# Fitting a nanobody to L-ornithine N(alpha)-acyltransferase

How can a binder cover an oily patch while accommodating the charges around it? That is the problem at this site on L-ornithine N(alpha)-acyltransferase from Betaproteobacteria, where nonpolar side chains on helices lie near arginine, lysine and aspartate. Burying hydrocarbon is generally favorable, but a polar group that loses its water needs a new partner.

None of these binders has been made or assayed, and all structures and outcomes are computed.

Target sequence: MGANVSGPPGLDVDPFDDYCDHLLIRDVASQMVVGTYRVMTPRSARALGRLYAESEFDLSALKSLRPDMVEVGRSCVHRDFRQGAVILALWGGLGAYMRAHGFQWMLGCSSVPMSDGGRFAANLYHSLGQSLVPQSQRVTPHHPLRVAALATGEAVTPPALFKGYLRLGAKICGEPAWDPDFNCADFLTLLRMTDIHPRYARHFFGGPNQSKGVEMRERERSPLLERPDI

Starting nanobody: QVQLQESGGGLVQPGGSLRLSCAASGSLDDAFAVGWYRQVPGKERELVATIDYDDGTNFADSARGRFTISRGNAKNTVYLQMNNLKPEDTAVYYCWSFSFDDDPLTTWGQGTQVTVSS

Predicted starting complex, target first:
């Protein structure tokens, strides 16, 4: 799960869109969709035959989790709305969605820019400590960032959203993948719903205001994809 | 965990302006978002405006174009400039912050009354 697009550029028609549920944030007053997350259920992943993250990672270590695991990604936030408030509302909607369907695990990618050649991402990786999954759940990127060669030992502050995921209780599944198309390092992020600290669970799952303006569209059709005048 | 104190509320005629101030007991640099909510008696608090961690701003439709939000020169202050006020803007206005490091995650100020009437 991340705020950034992962995977191929927009020219490649994404076959996952037809198999996913789409979580939408709608501004109540204007009725405009201001943010989306794509959600792949275990059933939809089985029908498609793969998860999106398999394009960058060998997920064999997570096989036993897949029957209860949702993959999230491809978030889009309307350019006229700032990401912070919309992202927090989307997290509330995702929490409500997971609770309503009884899913236990959430998987997604957290992208970190590599404008510095990867030094920040490598130092971030080495700073993770207990935020890494147990060895039995470590996955291998198909094209790993060379973190040992790039790390300098410099202390780093995680990006704000990355920090937020870690505070929620998410863990990183191993070395990041290098994505040359977007020049970013993709950290595979795994969250067990029962690991979420109660203060975050109460905040994101609790009141009606946290889920207000959030709706889920089943696999049939996204309004944004089928409405050319939008 | 910072403490928040609002000021600047009061009585104003329709079409008038007010500037609300929020002073924090410490820096707001670590906050994921800060801003303003308002509450009319008998209703739930509603968002008015926020500034997030990368200085992005967000406004409720009722405030967009009429209100602006800004940080003070010191790292512990947030302002809400309210222009072209309408009777529907009458409410208690609360300063608000959200931080992943805080428990509870949200901090609320005491509130300041804004009344718009002729």
């Amino acid at each position: 799960m991340g705020a950034n697009v992962s995977g191929p550029p927009g020219l490649d028609v994404d076959p996952f869109d037809d198999y996913c549920d789409h979580l939408l944030i709608r501004d109540v007053a204007s009725q405009m969709v201001v943010g989306t997350y794509r959600v792949m259920t275990p059933r939809s992943a089985r029908a498609l035959g793969r998860l999106y993250a398999e394009s960058e990672f060998d997920l064999s270590a997570l096989k036993s989790l897949r029957p209860d695991m949702v993959e999230v990604g491809r978030s889009c936030v309307h350019r006229d709305f700032r990401q912070g408030a919309v992202i927090l509302a989307l997290w509330g909607g995702l929490g409500a969605y997971m609770r309503a369907h009884g899913f236990q695990w959430m998987l997604g990618c957290s992208s970190v820019p590599m404008s510095d050649g990867g030094r920040f991402a490598a130092n971030l990786y080495h700073s993770l400590g207990q935020s890494l999954v147990p060895q039995s759940q470590r996955v291998t990127p198909h094209h790993p960032l060379r973190v040992a060669a790039l790390a300098t030992g410099e202390a780093v502050t995680p990006p704000a959203l990355f920090k937020g995921y870690l505070r929620l209780g998410a863990k990183i599944c191993g070395e990041p993948a290098w994505d040359p198309d977007f020049n970013c390092a993709d950290f595979l992020t795994l969250l067990r719903m029962t690991d979420i600290h109660p203060r975050y669970a109460r905040h994101f799952f609790g009141g009606p205001n946290q889920s207000k303006g959030v709706e889920m569209r089943e696999r049939e059709r996204s309004p944004l994809l089928e409405r050319p005048d939008i | 965990q910072v403490q928040l104190q609002e000021s600047g509320g009061g009585l104003v005629q329709p079409g008038g302006s007010l500037r609300l101030s929020c002073a924090a007991s410490g820096s707001l640099d670590d906050a994921f978002a800060v801003g303003w909510y308002r509450q009319v008696p008998g209703k739930e608090r509603e968002l008015v405006a926020t500034i997030d961690y990368d200085d992005g701003t967000n406004f409720a439709d009722s405030a967009r174009g009429r209100f602006t939000i800004s940080r003070g020169n010191a790292k512990n202050t947030v302002y809400l400039q309210m222009n072209n006020l309408k009777p529907e803007d009458t409410a208690v206005y609360y300063c608000w912050s959200f931080s992943f490091d805080d428990d509870p995650l949200t901090t609320w100020g005491q509130g300041t009354q804004v009344t718009v009437s002729s």

Residues are numbered sequentially along each chain, not by an antibody scheme, and CDR1 to CDR3 are the nanobody's variable loops. Every mutation is in the binder. Each mutant is built on and compared with the template, meaning the best design so far.

## Y53W

Q: Binder Tyr53, in CDR2, rests against target Ala160. Should I expect Y53W to leave binding intact, or change it?

A: The prediction is a change for the better, and this mutant becomes the template. Trp53 keeps target Ala160 and adds Ile87 and Leu161, while binder Asn58 meets target Gln83. The larger ring probably covers more nonpolar surface.

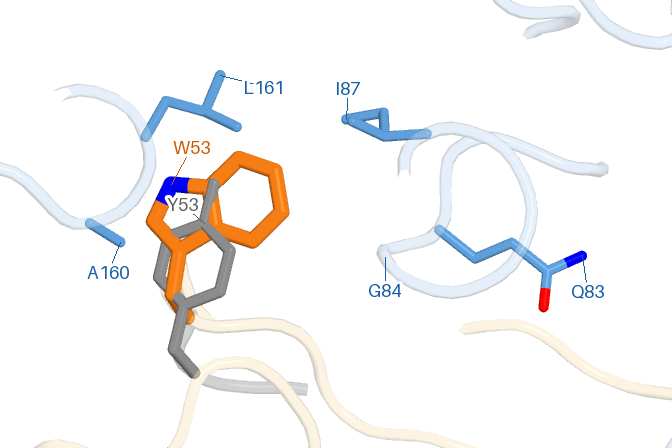
Y53W, with the old side chain in gray, the new one in orange, and target residues including Ile87, Ala160 and Leu161 in blue. Each close-up shows one of several predicted models, with close polar atoms joined by dashes; some don't hold up in repeat predictions, and the text doesn't count them.

## D103P

Q: Binder Asp103, in CDR3, lies against target Arg199. Does D103P weaken binding?

A: Yes, predicted binding falls sharply, and the template stays. No reliable pose emerges. Proline removes a negative charge and restricts the backbone, either of which may disturb the loop as it sits in this template.

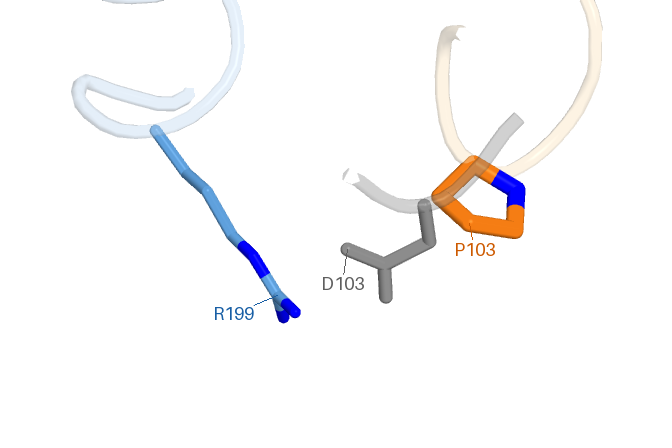
D103P beside target Arg199.

## F32Y

Q: Binder Phe32, in CDR1, touches target Gly84, Leu88, Ala160 and Leu161. Could you assess whether F32Y makes a better or a worse binder?

A: A much worse binder is predicted, with no dependable placement, so the mutant is dropped. In the present arrangement, the added hydroxyl may face nonpolar neighbors without a hydrogen-bond partner.

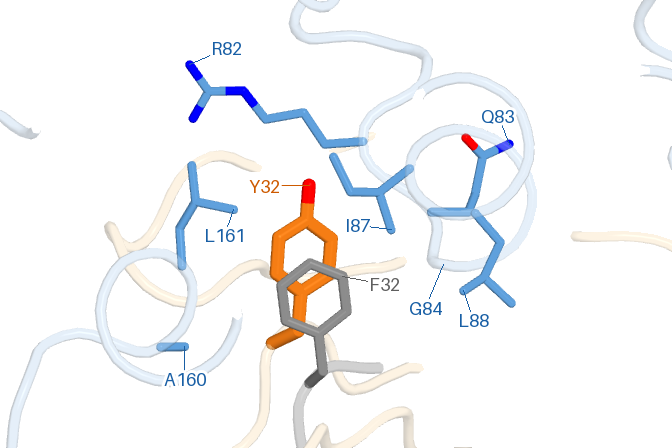
F32Y among target Gly84, Leu88, Ala160 and Leu161.

## F100S+D101E+L105W

Q: In the binder's CDR3, Phe100 contacts target Leu88, Trp91, Gly164 and Arg167, with backbone hydrogen bonds to Arg199 and Tyr200. Binder Asp101 forms salt bridges with target Lys163 and Arg167, and binder Leu105 touches target Tyr200 and His203. Were the binder to carry F100S+D101E+L105W, how would it fare?

A: Likely far worse than the template, which stays. The computed pose is uncertain. Losing a well-surrounded ring could be costly, but the three mutations cannot be judged separately.

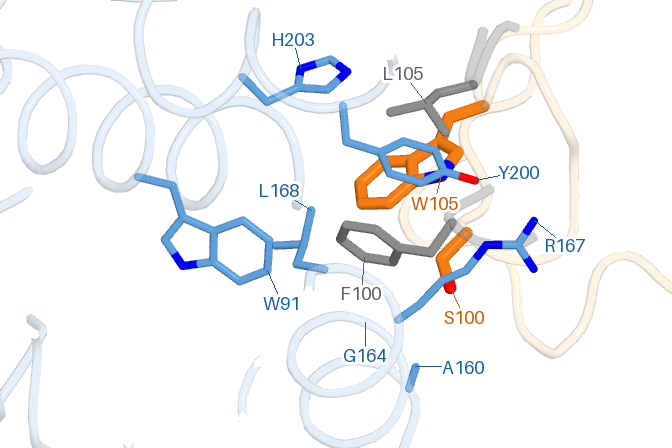
F100S and L105W with target Trp91, Arg167, Tyr200 and His203.

## A31V+F32Y+N58S

Q: Binder Ala31, in CDR1, has no steady target contact, while its neighbor Phe32 touches target Gly84, Leu88, Ala160 and Leu161. Binder Asn58, in CDR2, meets target Gln83. Briefly: A31V+F32Y+N58S and binding?

A: Predicted binding improves, and all three mutations enter the template. The pose shifts. Val31 grazes target Ala160, Tyr32 lies against target Arg82, Gly84, Ile87 and Leu161, and Ser58 hydrogen-bonds to target Asp80. Binder Asp52 trades its hydrogen bond to the target's Gly84 backbone for a salt bridge with Arg82.

Since F32Y alone fares badly, its companions may permit a pose that accommodates the hydroxyl. No single mutation can take the credit.

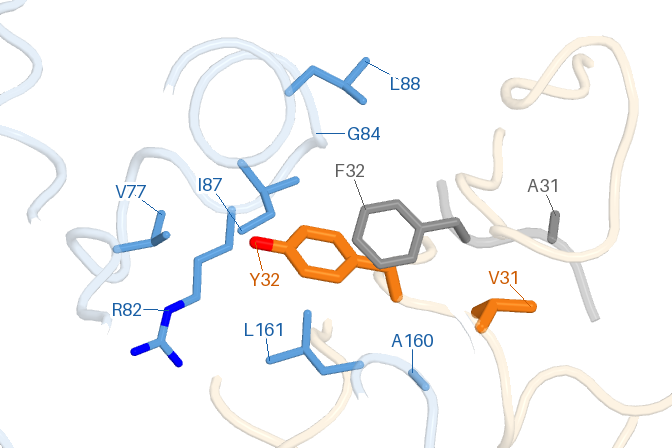
F32Y and A31V with target Arg82, Ile87, Ala160 and Leu161.

## S58I+F98L+L105F

Q: Binder Ser58 hydrogen-bonds to target Asp80. In CDR3, Phe98 touches target Gly84 and Leu88, and binder Leu105 touches target Leu88 and Tyr200. Should I expect S58I+F98L+L105F to change binding?

A: Yes, greatly for the worse in the prediction, so the template stands. No convincing pose is found. Isoleucine cannot supply serine's side-chain hydrogen bond, though the two reshaped nonpolar residues may also contribute.

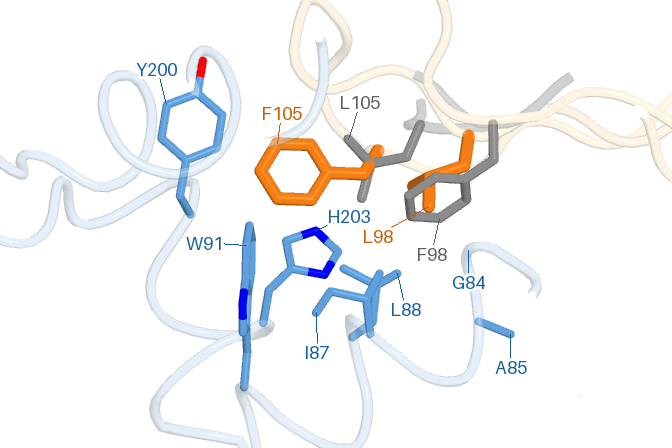
L105F and F98L with target Gly84, Leu88 and Tyr200.

## L105G

Q: Binder Leu105 sits against target Leu88 and Tyr200. Does L105G weaken binding?

A: Yes, a large loss is predicted, with no settled pose, and leucine stays. Glycine removes the nonpolar side chain and frees the backbone, so both packing and CDR3 shape may suffer.

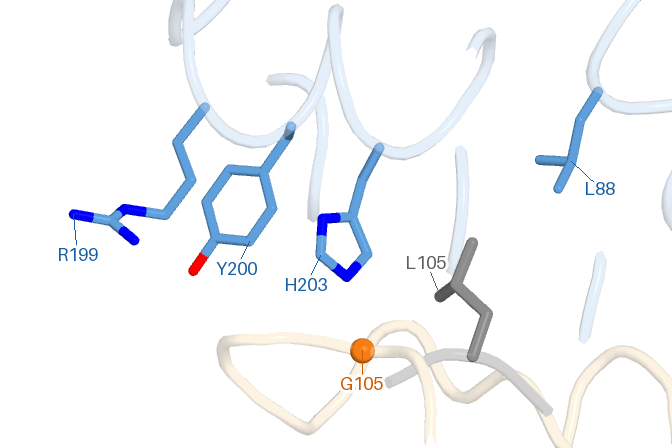
L105G near target Leu88, Tyr200 and His203.

## D52F

Q: Binder Asp52, in CDR2, forms salt bridges with target Arg79 and Arg82. Would you judge that D52F makes a better or a worse binder?

A: A far worse one, by prediction, so aspartate stays. Phe52 rests on target Arg82 and Gln83 but cannot pair with a charge, and binder Ser58 loses its hydrogen bond to target Asp80. New salt bridges, from binder Asp54 to target Arg82 and binder Arg64 to target Asp80, apparently fail to compensate.

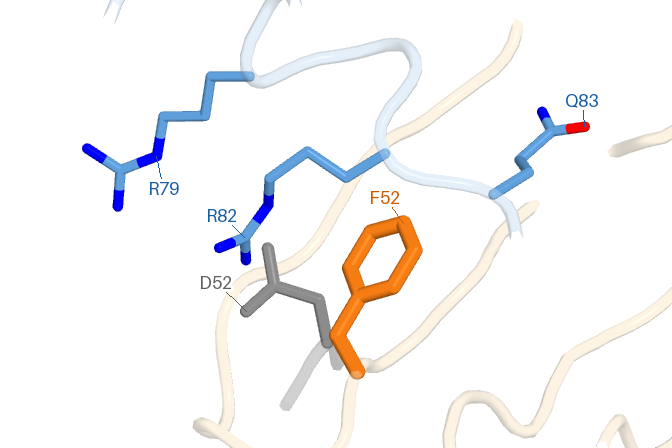
D52F with target Arg79, Arg82 and Gln83.

## F100L+D102V+D103N

Q: Binder Phe100 touches target Trp91 and Gly164 and has a backbone hydrogen bond to Tyr200. Target Arg199 makes a backbone hydrogen bond with binder Asp102 and touches binder Asp103. How would a binder carrying F100L+D102V+D103N fare?

A: Likely much worse than the template, which is kept. The modelled binder cannot be placed reliably. CDR3 loses a ring and two negative charges near a basic surface, and any of these could matter.

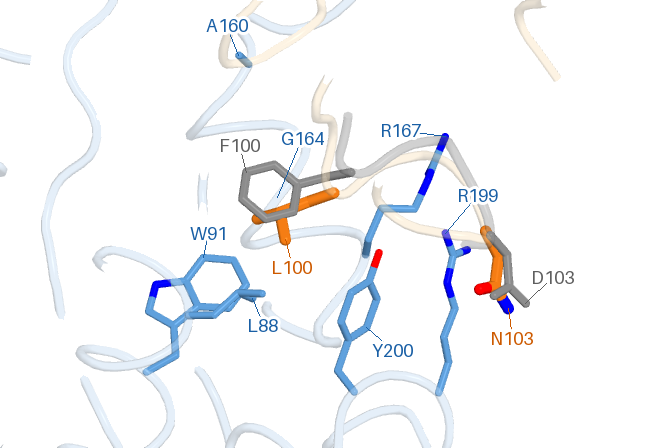
F100L and D103N laid onto the template's pose, with target Trp91, Arg199 and Tyr200.

## F100Y

Q: Binder Phe100 lies against target Trp91 and Gly164. In short, what does F100Y do to binding?

A: It severely impairs predicted binding, and phenylalanine stays. With no trustworthy pose the cause is uncertain, but this largely nonpolar spot may offer a hydroxyl neither room nor a partner.

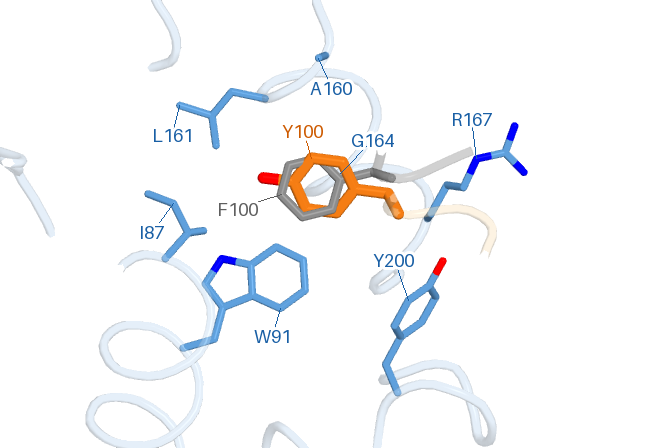
F100Y among target Ile87, Trp91, Leu161 and Gly164.

## F98L

Q: Binder Phe98 covers target Gly84 and Leu88. Should I expect F98L to leave binding intact?

A: No, expect a large change for the worse, so the template holds. Leu98 keeps target Gly84 but loses Leu88, and the hydrogen bond from binder Ser58 to target Asp80 disappears. Leucine seems too small to replace the ring, with effects that spread across the interface.

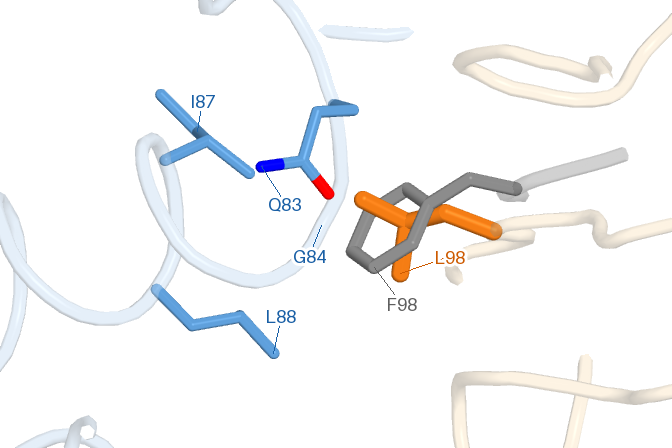
F98L with target Gln83, Gly84 and Leu88.

## D52T

Q: Binder Asp52 pairs with target Arg79 and Arg82. Does D52T weaken binding?

A: Yes, heavily in the computation, which yields no clear pose, and the mutant is discarded. Both a small polar residue and a large aromatic one fare badly here, suggesting that the negative charge is what matters.

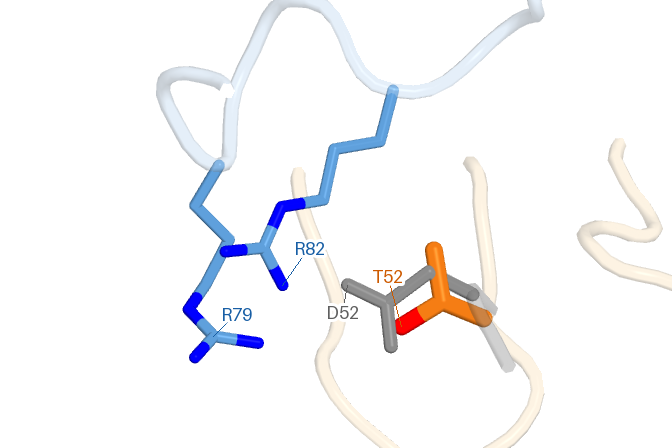
D52T laid onto the template's pose, beside target Arg79 and Arg82.

## D103P

Q: Binder Asp103 still touches target Arg199, but the template now includes A31V+F32Y+N58S. Could you assess whether D103P makes this binder better or worse?

A: A better binder is predicted, and it becomes the template. Pro103 rests on target His203. Binder Thr50 gains a hydrogen bond to target Gln83, which binder Phe98 now also touches, and binder Trp53 reaches target Asp229. Binder Phe100 and Leu105 lose their links to target Tyr200.

The same mutation is strongly unfavorable in the earlier template, so proline's constraint probably suits the loop only after the pose has shifted.

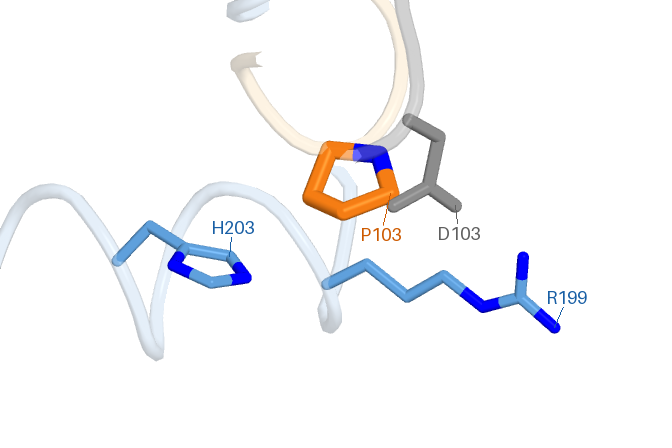
D103P with target Arg199 and His203.

## T50D+F98W+P104A

Q: Binder Thr50, in CDR2, hydrogen-bonds to target Gln83. Binder Phe98 touches target Gln83, Gly84 and Leu88, while Pro104 in CDR3 has no steady contact. Were the binder to carry T50D+F98W+P104A, how would it compare?

A: Likely far worse than the template, which remains. No credible pose is computed. An added charge, a bulkier ring and a looser loop are all possible causes.

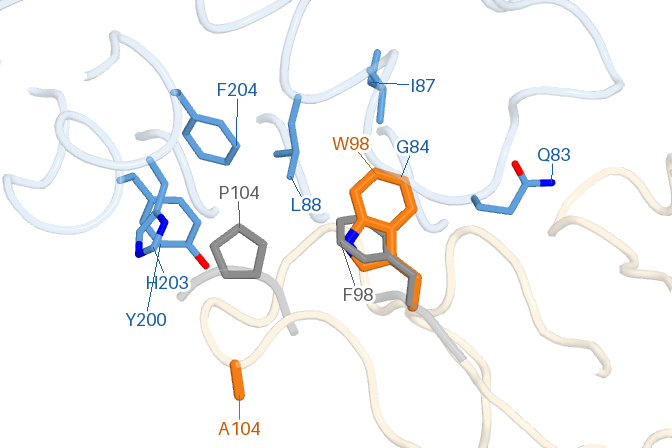
F98W and P104A laid onto the template's pose, with target Gln83, Leu88 and His203.

## Y32F+W53Y+F100K

Q: Binder Tyr32 touches target Arg82, Gly84, Ile87 and Leu161. Binder Trp53 meets target Arg82, Leu161 and Asp229, and binder Phe100 meets target Ile87, Trp91, Leu161 and Gly164. Briefly: Y32F+W53Y+F100K and binding?

A: Predicted binding is badly impaired, the pose is unresolved, and the template is unchanged. A lysine charge among nonpolar residues is a plausible cause, but the two reversions may share the blame.

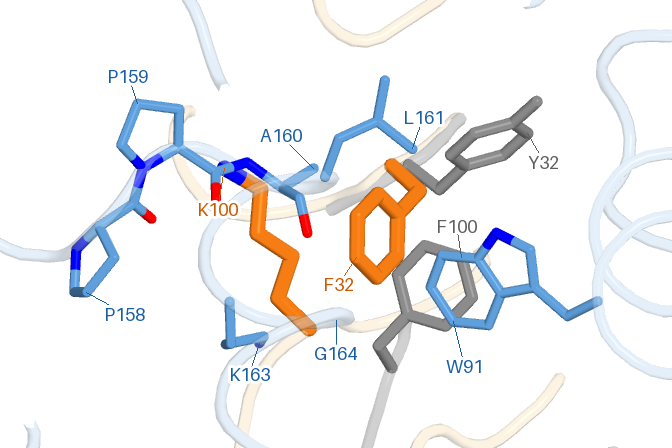
F100K and Y32F laid onto the template's pose, with target Trp91, Leu161 and Gly164.

## D101E

Q: Binder Asp101 has a salt bridge with target Lys163 and a backbone hydrogen bond to Tyr200. Should I expect D101E to preserve binding, or change it?

A: Expect a steep change for the worse, so aspartate stays. Glu101 keeps both interactions and adds a salt bridge with target Arg167, but binder Thr50 and Trp53 lose target Gln83 and Asp229, respectively. The longer side chain may nudge the binder, though the contacts do not explain so large a loss.

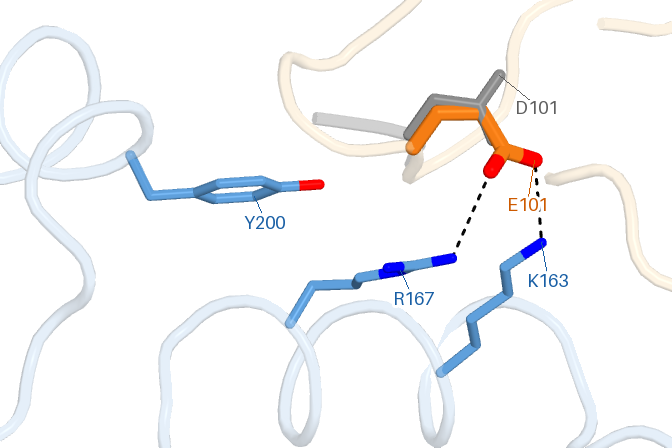
D101E with target Lys163, Arg167 and Tyr200.

## S58N

Q: Binder Ser58 hydrogen-bonds to target Asp80. Does S58N weaken binding?

A: Yes, the predicted loss is large, and serine stays. Asn58 still touches target Asp80 but without the hydrogen bond, and binder Leu47 and Thr50 lose their contacts with target Gln83. This isolated reversion suggests that serine's short reach places its hydroxyl well in this pose.

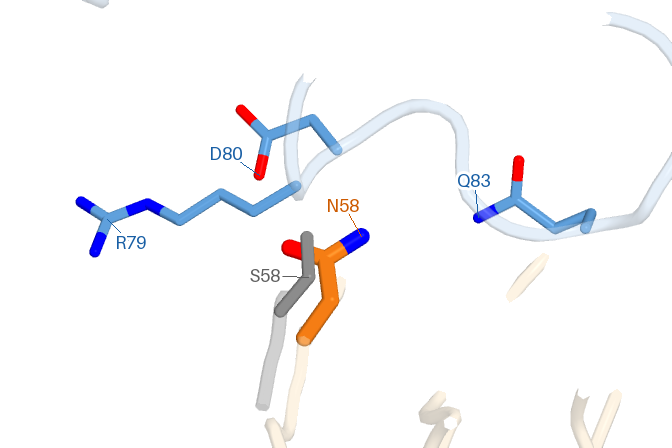
S58N with target Arg79, Asp80 and Gln83.

## What this target wants from a binder

The best design carries A31V+F32Y+Y53W+N58S+D103P. It is predicted to bind far better than the starting nanobody, with a confidently modelled interface.

Final sequence: QVQLQESGGGLVQPGGSLRLSCAASGSLDDVYAVGWYRQVPGKERELVATIDWDDGTSFADSARGRFTISRGNAKNTVYLQMNNLKPEDTAVYYCWSFSFDDPPLTTWGQGTQVTVSS

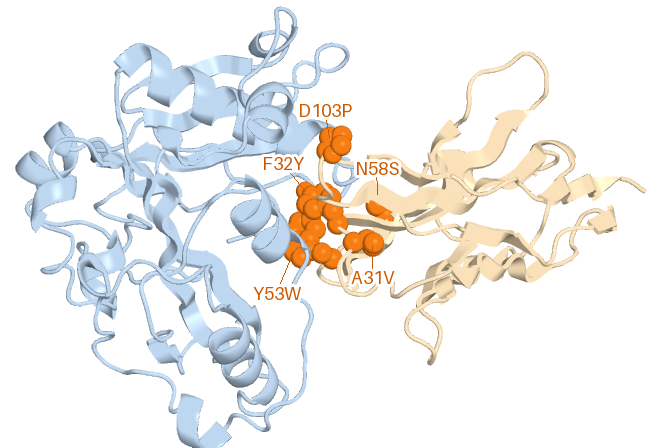
The whole final complex, with the target in pale blue, the binder in pale orange, and side chains that differ from the start as orange spheres.

The predictions favor aromatic binder residues over the target's Gly84, Ile87, Leu88, Trp91 and Leu161: phenylalanine at 98 and 100, tryptophan at 53, and tyrosine at 32 when accompanied by Val31 and Ser58.

Around these rings, they favor short polar side chains. Binder Asp52 pairs with target Arg79 and Arg82, binder Ser58 hydrogen-bonds to target Asp80, and binder Asp101 pairs with target Lys163.

In the binder, they disfavor removing the charge at 52, shrinking Phe98, adding a hydroxyl to Phe100, lengthening Ser58 or Asp101, and cutting Leu105 to glycine. Tyr32 and Pro103 are each disfavored in one setting yet belong to the best design, so a mutation is worth reconsidering whenever the pose changes.